# Fitting a two-helix minibinder to segregation and condensation protein B

The surface this binder covers on segregation and condensation protein B, from Alicyclobacillus, combines a largely hydrophobic helical face with a proline-rich loop and the short helix beyond it. The binder, 68 residues long, lays two helices across this site.

Target: MELVAALEAVLFAAGSEGMSTREIAQVLDVSEGQARDLCHLLAAHLEERGSGLTLLHTGDTWQLVTRPEFAPYFRRMADQPARSSLSQAALEVLAIISYKQPITRAEIEEIRGVQSDRALATLIHRGLVQEVGRQDGPGRPILYGTTMEFLRQFGLRSLDELPPLPDFAGKEGRPDLFAMSADLARD

Starting binder: MSKEEKEAEELFKLLSELMLAAFEVFLRARRRKGKPGEKEEEFFEEWTKFAVSWARSFAKKVLKRRRR

Here is the predicted structure of the unmutated complex.
């Protein structure tokens, strides 16, 4: 089993943090000189086979990084919507937070009428929701809000671009669609 | 199908799903608090038409922004 392949695997696992020469030497059980030699050999192998990856050595840190000539492809990836659809539960929680933030988990659950901890965890994991503070009072529960990533994925410049919720207090609870249509026309 | 058309369709779907979920969850919350409106089905139908129309127009707006 080749140590160059092992190096590639551990650098991939290390991700954006990369690894120092000393860390590589310790993990692979080799000297620091040998670790440097392996890094140069890996870089040569990546180049020889035309890999989309290369090695970056900055200071004492080695990283697997993408080659810059492929930037157009990464811009196209960033422009895609989320790859997997959110469940109905996650969409409901996201909708509540987008309109009612800052808001606690208990308040979300009151609006939904059901437990929301799994849906909330999913939204945090996907980077759409974040902790934005703590509510004053007993327990000091976490307050949640949306993120800049939420705005980016939904194409919003700000939360103000969301249409207003129906006015249930007006015309016997009928939504005021005229006001909502006027907002669309301003474009 | 162009790349731009696919992008617009995916954004339209995402926006419409969010808006419909918003209406449904807040309408259900109103019902649970014992204040159902007599015309809730009409409100749902009207809101659905609005949400789809808004999402379609907004998705086109976003794509116009990204081209610049």
């Amino acid at each position: 089993m080749e140590l160059v392949a092992a190096l590639e695997a551990v650098l991939f696992a290390a991700g954006s943090e990369g690894m120092s020469t000393r860390e590589i030497a310790q993990v692979l059980d080799v000297s620091e000189g040998q670790a440097r030699d392996l890094c140069h050999l890996l870089a040569a192998h990546l180049e020889e086979r035309g890999s989309g990856l290369t090695l970056l050595h900055t200071g004492d840190t080695w990283q697997l990084v993408t080659r810059p000539e492929f930037a157009p492809y990464f811009r196209r990836m960033a422009d895609q919507p989320a790859r997997s659809s959110l469940s109905q539960a996650a969409l409901e929680v996201l909708a509540i937070i987008s309109y009612k933030q800052p808001i606690t988990r208990a308040e979300i659950e009151e609006i939904r009428g059901v437990q929301s901890d799994r849906a909330l965890a999913t939204l945090i994991h996907r980077g759409l929701v974040q902790e934005v503070g703590r509510q004053d009072g007993p327990g000091r529960p976490i307050l949640y809000g949306t993120t800049m990533e939420f705005l980016r994925q939904f194409g919003l410049r700000s939360l103000d671009e969301l249409p207003p919720l129906p006015d249930f207090a007006g015309k016997e609870g009928r939504p005021d669609l005229f006001a909502m249509s006027a907002d669309l026309a301003r474009d | 199908m162009s790349k731009e058309e696919k992008e617009a369709e995916e954004l339209f779907k995402l926006l419409s799903e969010l808006m419909l979920a918003a209406f449904e969850v807040f309408l259900r919350a109103r019902r649970r608090k014992g204040k159902p409106g007599e015309k809730e089905e009409e409100f749902f139908e009207e809101w659905t038409k609005f949400a789809v129309s808004w999402a379609r127009s907004f998705a086109k707006k976003v794509l116009k922004r990204r081209r610049r």

All structures and binding changes here are computed, and none is measured in the lab. Each variant is built on the incumbent, the best design so far, and compared with it. Every swap is in the binder.

## The binder's turn and the helices on either side

R30M/E42V replaces Arg30, which rests against the target's Phe168, and Glu42, which forms a salt bridge with the target's Arg174. The pair makes no real difference to predicted binding. Neither new side chain keeps a lasting contact, while binder Phe43 picks up target Leu177. The old contacts seem dispensable, or this gain offsets them.

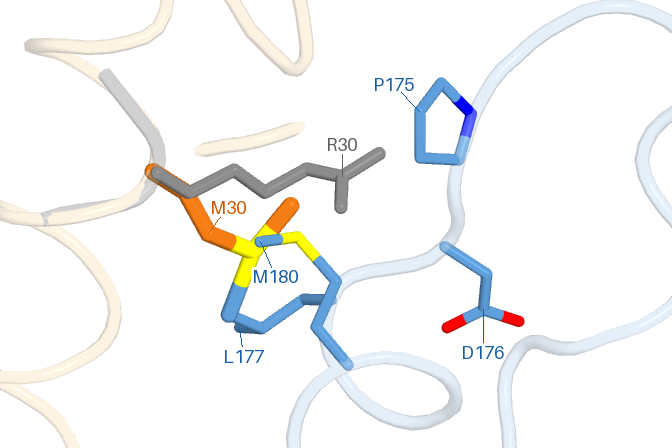
R30M near target Pro175, Asp176, Leu177 and Met180, with the old binder laid onto the new pose, the old side chain gray, the new one orange and target residues blue. The close-ups each come from a single predicted structure, whose polar contacts are dashed; the text goes by what most predictions agree on, which may be fewer bonds.

V25K/E46W changes Val25, nestled among the target's Glu92, Ile96 and Arg112, and Glu46, which touches the target's Leu177. Against the incumbent, predicted binding is far weaker. The variant cannot be placed reliably, so its contacts are unknown. A long, positive lysine plausibly fits badly beside that isoleucine and arginine, but the bulky tryptophan may share the blame.

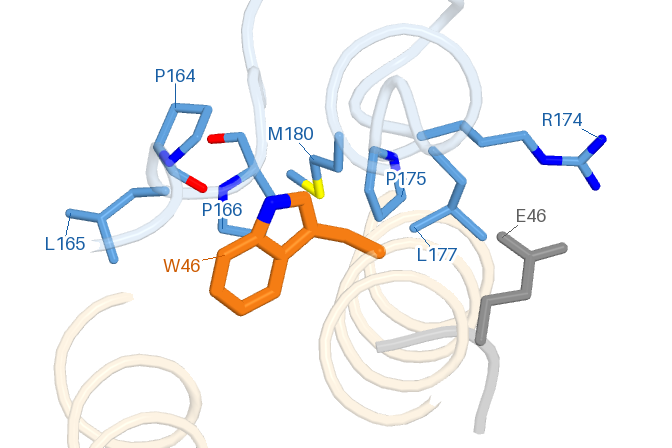
E46W, with the variant laid onto the earlier design's pose, near target Pro164, Leu165, Pro166, Arg174, Pro175, Leu177 and Met180.

K35E reverses the charge of Lys35, which sits in the binder's loop without a regular target partner. Predicted binding is preserved. The glutamate also stays clear, though binder Arg30 gains a hydrogen bond to the backbone of target Phe168. Charge probably matters little this far from the target. The starting design remains the incumbent.

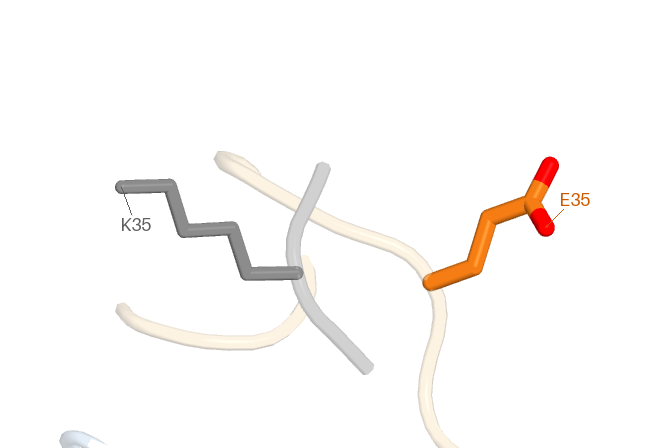
K35E, with the old binder laid onto the new pose and no target residue close enough to draw.

F58Y adds a hydroxyl to Phe58, which lies in the second helix against the target's Gly155, Leu156 and Glu161. This swap impairs predicted binding. Tyr58 keeps those neighbours and adds hydrogen bonds to Glu161 and the Gly155 backbone, so the contacts do not explain the loss. New hydrogen bonds need not pay off, since polar groups must give up water to form them.

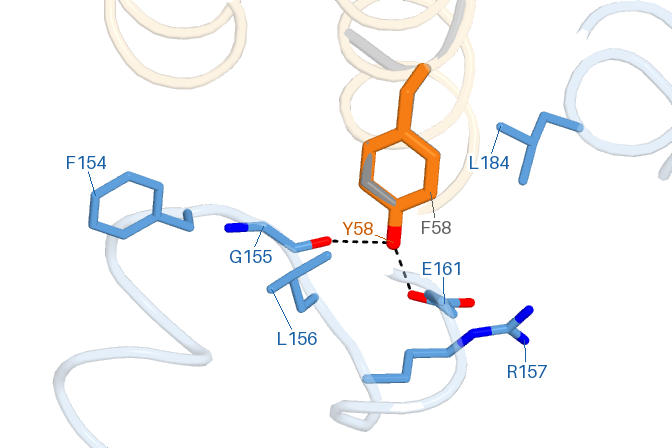
F58Y beside target Phe154, Gly155, Leu156, Arg157, Glu161 and Leu184, with the old binder laid onto the new pose.

## The target's helical face and its surroundings

L18F/P36V alters Leu18, seated among the target's Leu94, Ala95, Phe150 and Phe154, and Pro36, a loop residue with no consistent partner. Compared with the incumbent, predicted binding is stronger, and both swaps carry forward. Phe18 keeps the leucine's contacts and also reaches target Ser98, Tyr99 and Leu162, while Val36 stays off the target.

Elsewhere, binder Glu40 and Phe44 meet target Phe168, and Phe44 also meets Pro166. Binder Glu17 and Ala22 lose target Leu91 and Tyr99, respectively. The ring probably fills the hydrophobic pocket more fully, but the loop swap could also help by repositioning the helices.

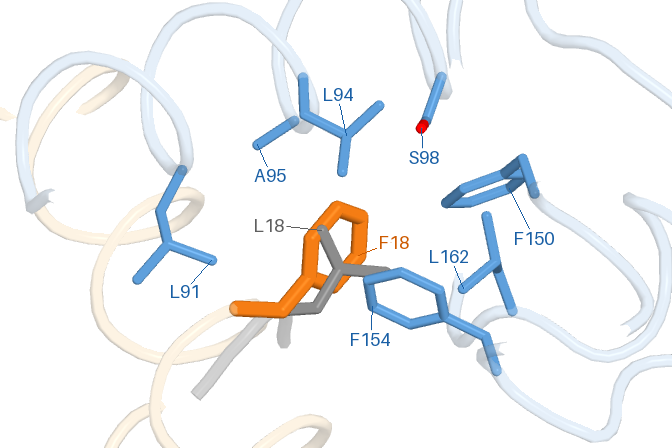
L18F among target Leu91, Leu94, Ala95, Ser98, Phe150, Phe154 and Leu162.

A29R/F43L replaces Ala29, next to the target's Ile111, and Phe43, which spans the target's Pro166, Phe168, Arg174 and Pro175. Predicted binding holds about level, so neither swap is kept. Arg29 retains Ile111 and forms a salt bridge with target Glu110, whereas Leu43 holds only Arg174. Binder Phe26 also loses target Ile96 and Tyr99. Gains and losses may cancel.

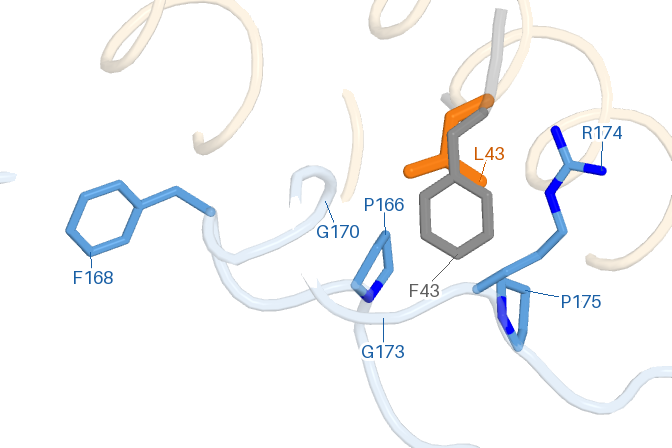
F43L beside target Pro166, Phe168, Gly170, Gly173, Arg174 and Pro175.

L14T/F26Y changes Leu14, which touches the target's Phe154, and Phe26, enclosed by the target's Ile96, Tyr99, Lys100, Ile111 and Leu165. The combination weakens predicted binding, and the pose shifts. Thr14 still meets Phe154, but Tyr26 trades its old neighbours for target Leu177, and binder Val25, Ala29 and Arg30 each lose a contact. The mostly nonpolar pocket may disfavor a hydroxyl, although the smaller, polar threonine could contribute too.

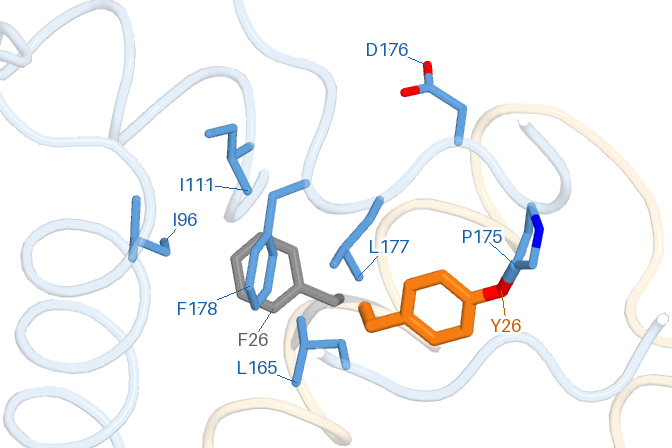
F26Y with target Ile96, Ile111, Leu165, Pro175, Asp176, Leu177 and Phe178.

E17Y/E46Y replaces Glu17, which grazes the target's Leu91, and Glu46, which has no persistent contact in this incumbent. Predicted binding is equivalent to the incumbent's. Tyr17 still only brushes Leu91, and Tyr46 leans on target Leu177. Room for a ring at position 46 suggests that the lysine was the greater problem in V25K/E46W, though tryptophan is larger and the background differs.

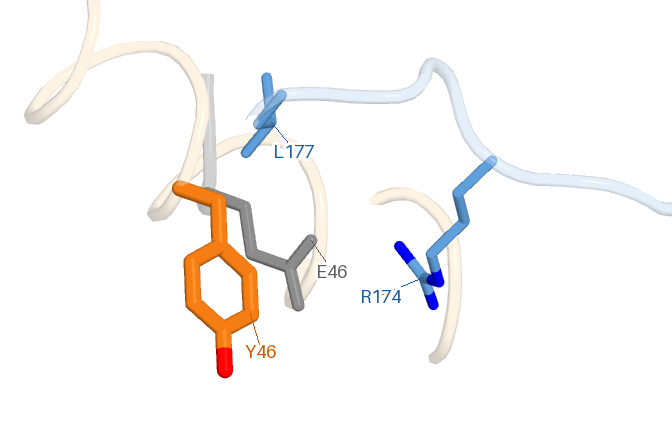
E46Y beside target Arg174 and Leu177.

## Along the proline-rich loop

E40A/F44L shortens Glu40, which touches the target's Phe168, and Phe44, which touches both that ring and the target's Pro166. Predicted binding is severely impaired. The pose moves, neither replacement holds the target, and binder Phe43 loses Pro166 and Phe168 as well. These neighbouring side chains seem to support the loop together, though the effects of the two swaps cannot be separated.

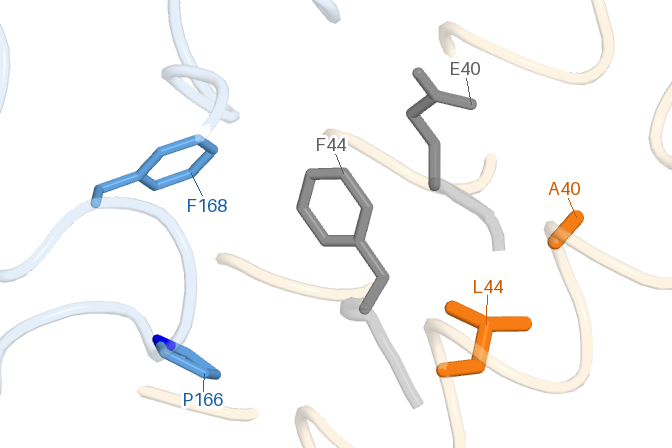
F44L and E40A beside target Pro166 and Phe168.

M19L swaps out Met19, which lies against the target's Pro163. The change leaves predicted binding about where it was. Leu19 keeps that contact, although binder Phe26 loses target Tyr99 and binder Phe44 loses target Phe168. Either hydrophobic side chain appears adequate against the proline ring.

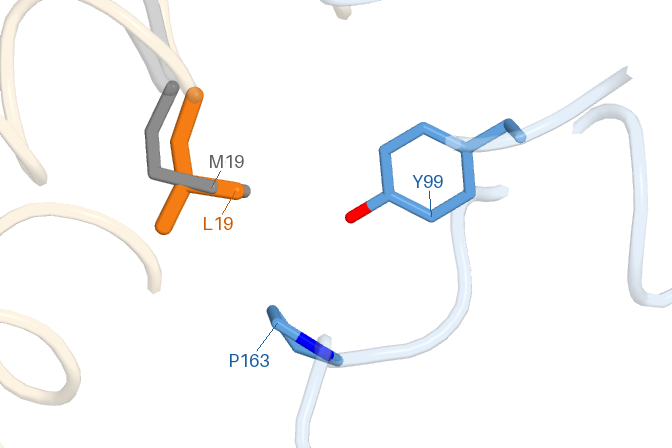
M19L beside target Tyr99 and Pro163.

F23G removes the side chain of Phe23, which touched the target's Pro166 and Phe168 at the start but has no stable contact in the incumbent. Predicted binding comes out stronger, and this variant becomes the incumbent. Gly23 only skims Pro166. Binder Trp47 gains target Leu165 but loses Leu177, while binder Phe26 and Phe44 lose target Tyr99 and Pro166, respectively.

The contacts alone do not explain the gain. Glycine usually destabilizes a helix, but removing a bulky ring may let the target's loop settle more comfortably.

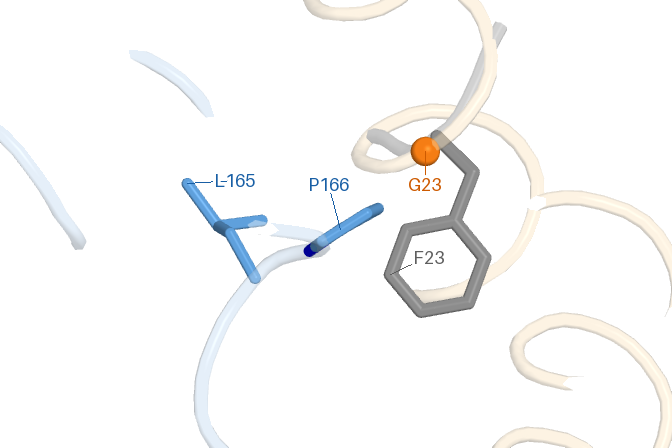
F23G beside target Leu165 and Pro166.

## The two ends of the interface

F58K returns to Phe58, still against the target's Gly155, Leu156 and Glu161. Predicted binding is preserved, and the swap is not kept. Lys58 touches Leu156 and forms a salt bridge with Glu161, while binder Trp47 rearranges its contacts with the target's loop. Charge pairing may compensate for the lost ring. With tyrosine faring worse, aromaticity alone does not seem to decide this position.

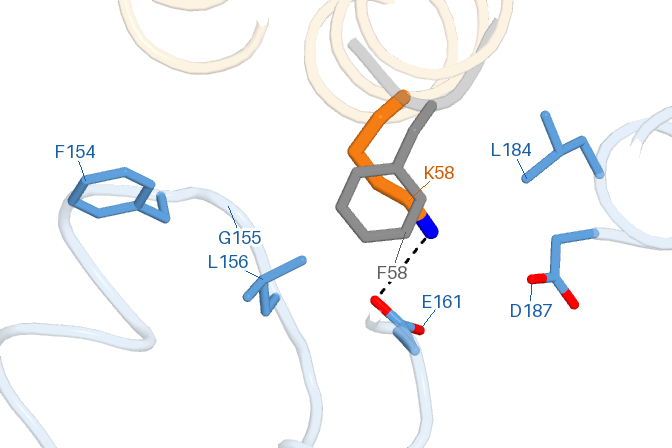
F58K among target Phe154, Gly155, Leu156, Glu161, Leu184 and Asp187.

K39V replaces Lys39, which makes glancing contact with the target's Arg174. The swap hardly moves predicted binding. Val39 is equally marginal, and binder Trp47 regains target Leu177 while losing its hydrogen bond to the Pro164 backbone. Any repulsion between the lysine and arginine was probably small.

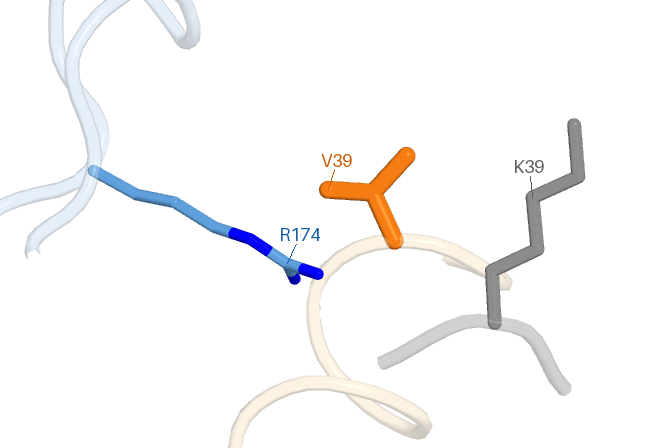
K39V beside target Arg174, with the old binder laid onto the new pose.

R30K changes Arg30, which rests on the target's Phe168 and hydrogen-bonds to its backbone. Predicted binding matches the incumbent's. Lys30 lacks that bond but lies against target Asp167 and Phe168. Together with R30M/E42V, this suggests that arginine is not essential here.

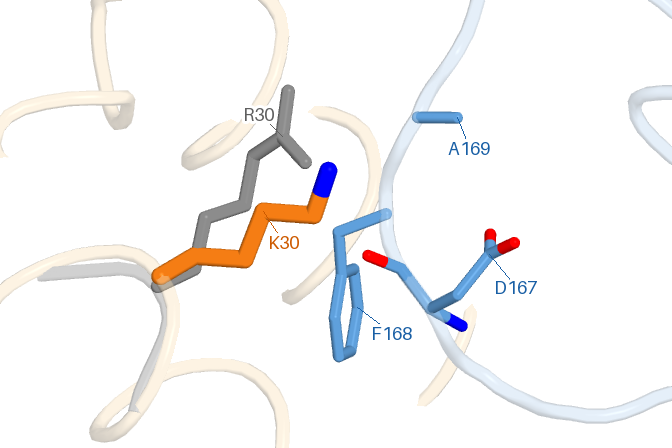
R30K beside target Asp167, Phe168 and Ala169.

K64R replaces Lys64, just within reach of the target's Asp187. Predicted binding is essentially unchanged. Arg64 brushes target Leu184 and Asp187, probably too lightly to matter.

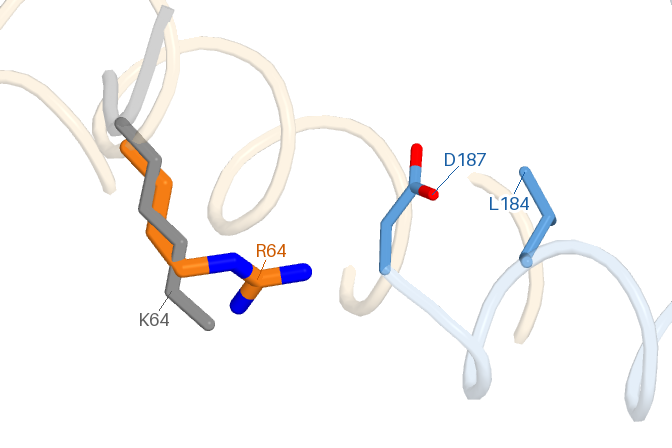
K64R beside target Leu184 and Asp187.

## The whole interface

The best design carries L18F/F23G/P36V. It has a confidently modelled interface and is predicted to bind far better than the start.

Final binder: MSKEEKEAEELFKLLSEFMLAAGEVFLRARRRKGKVGEKEEEFFEEWTKFAVSWARSFAKKVLKRRRR

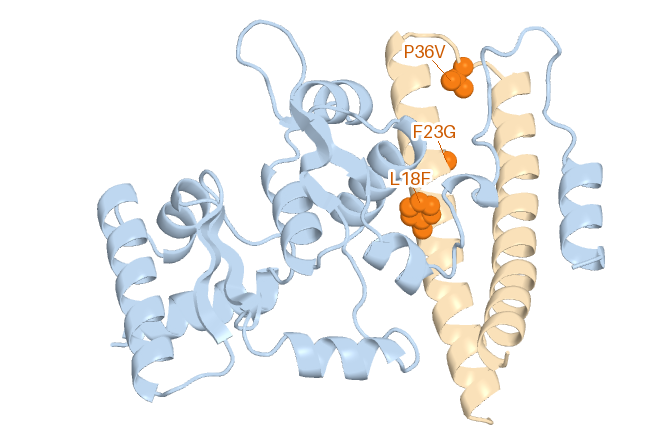
The final complex, with the target pale blue, the binder pale orange and side chains that differ from the start as orange spheres.

The predictions favor hydrophobic side chains on the target's helical face: binder Phe18 in the pocket by target Phe150 and Phe154, flanked by binder Leu11, Leu14 and Leu15, with Val25 and Phe26 against target Ile96. Along the target's loop and the helix beyond, they favor keeping binder Glu40 and Phe44, with glycine rather than phenylalanine at position 23. Binder Trp47, Phe50 and Trp54 also line this stretch, and binder Arg28 and Arg65 pair with target Glu92 and Glu161, but none of these was varied.

Binder positions 30, 35, 39 and 64 look tolerant, and position 58 accepts phenylalanine or lysine. The predictions argue against tyrosine at 58 and against shortening 40 and 44 together. Less certainly, because each came with another swap, they discourage lysine at 25 and tyrosine at 26.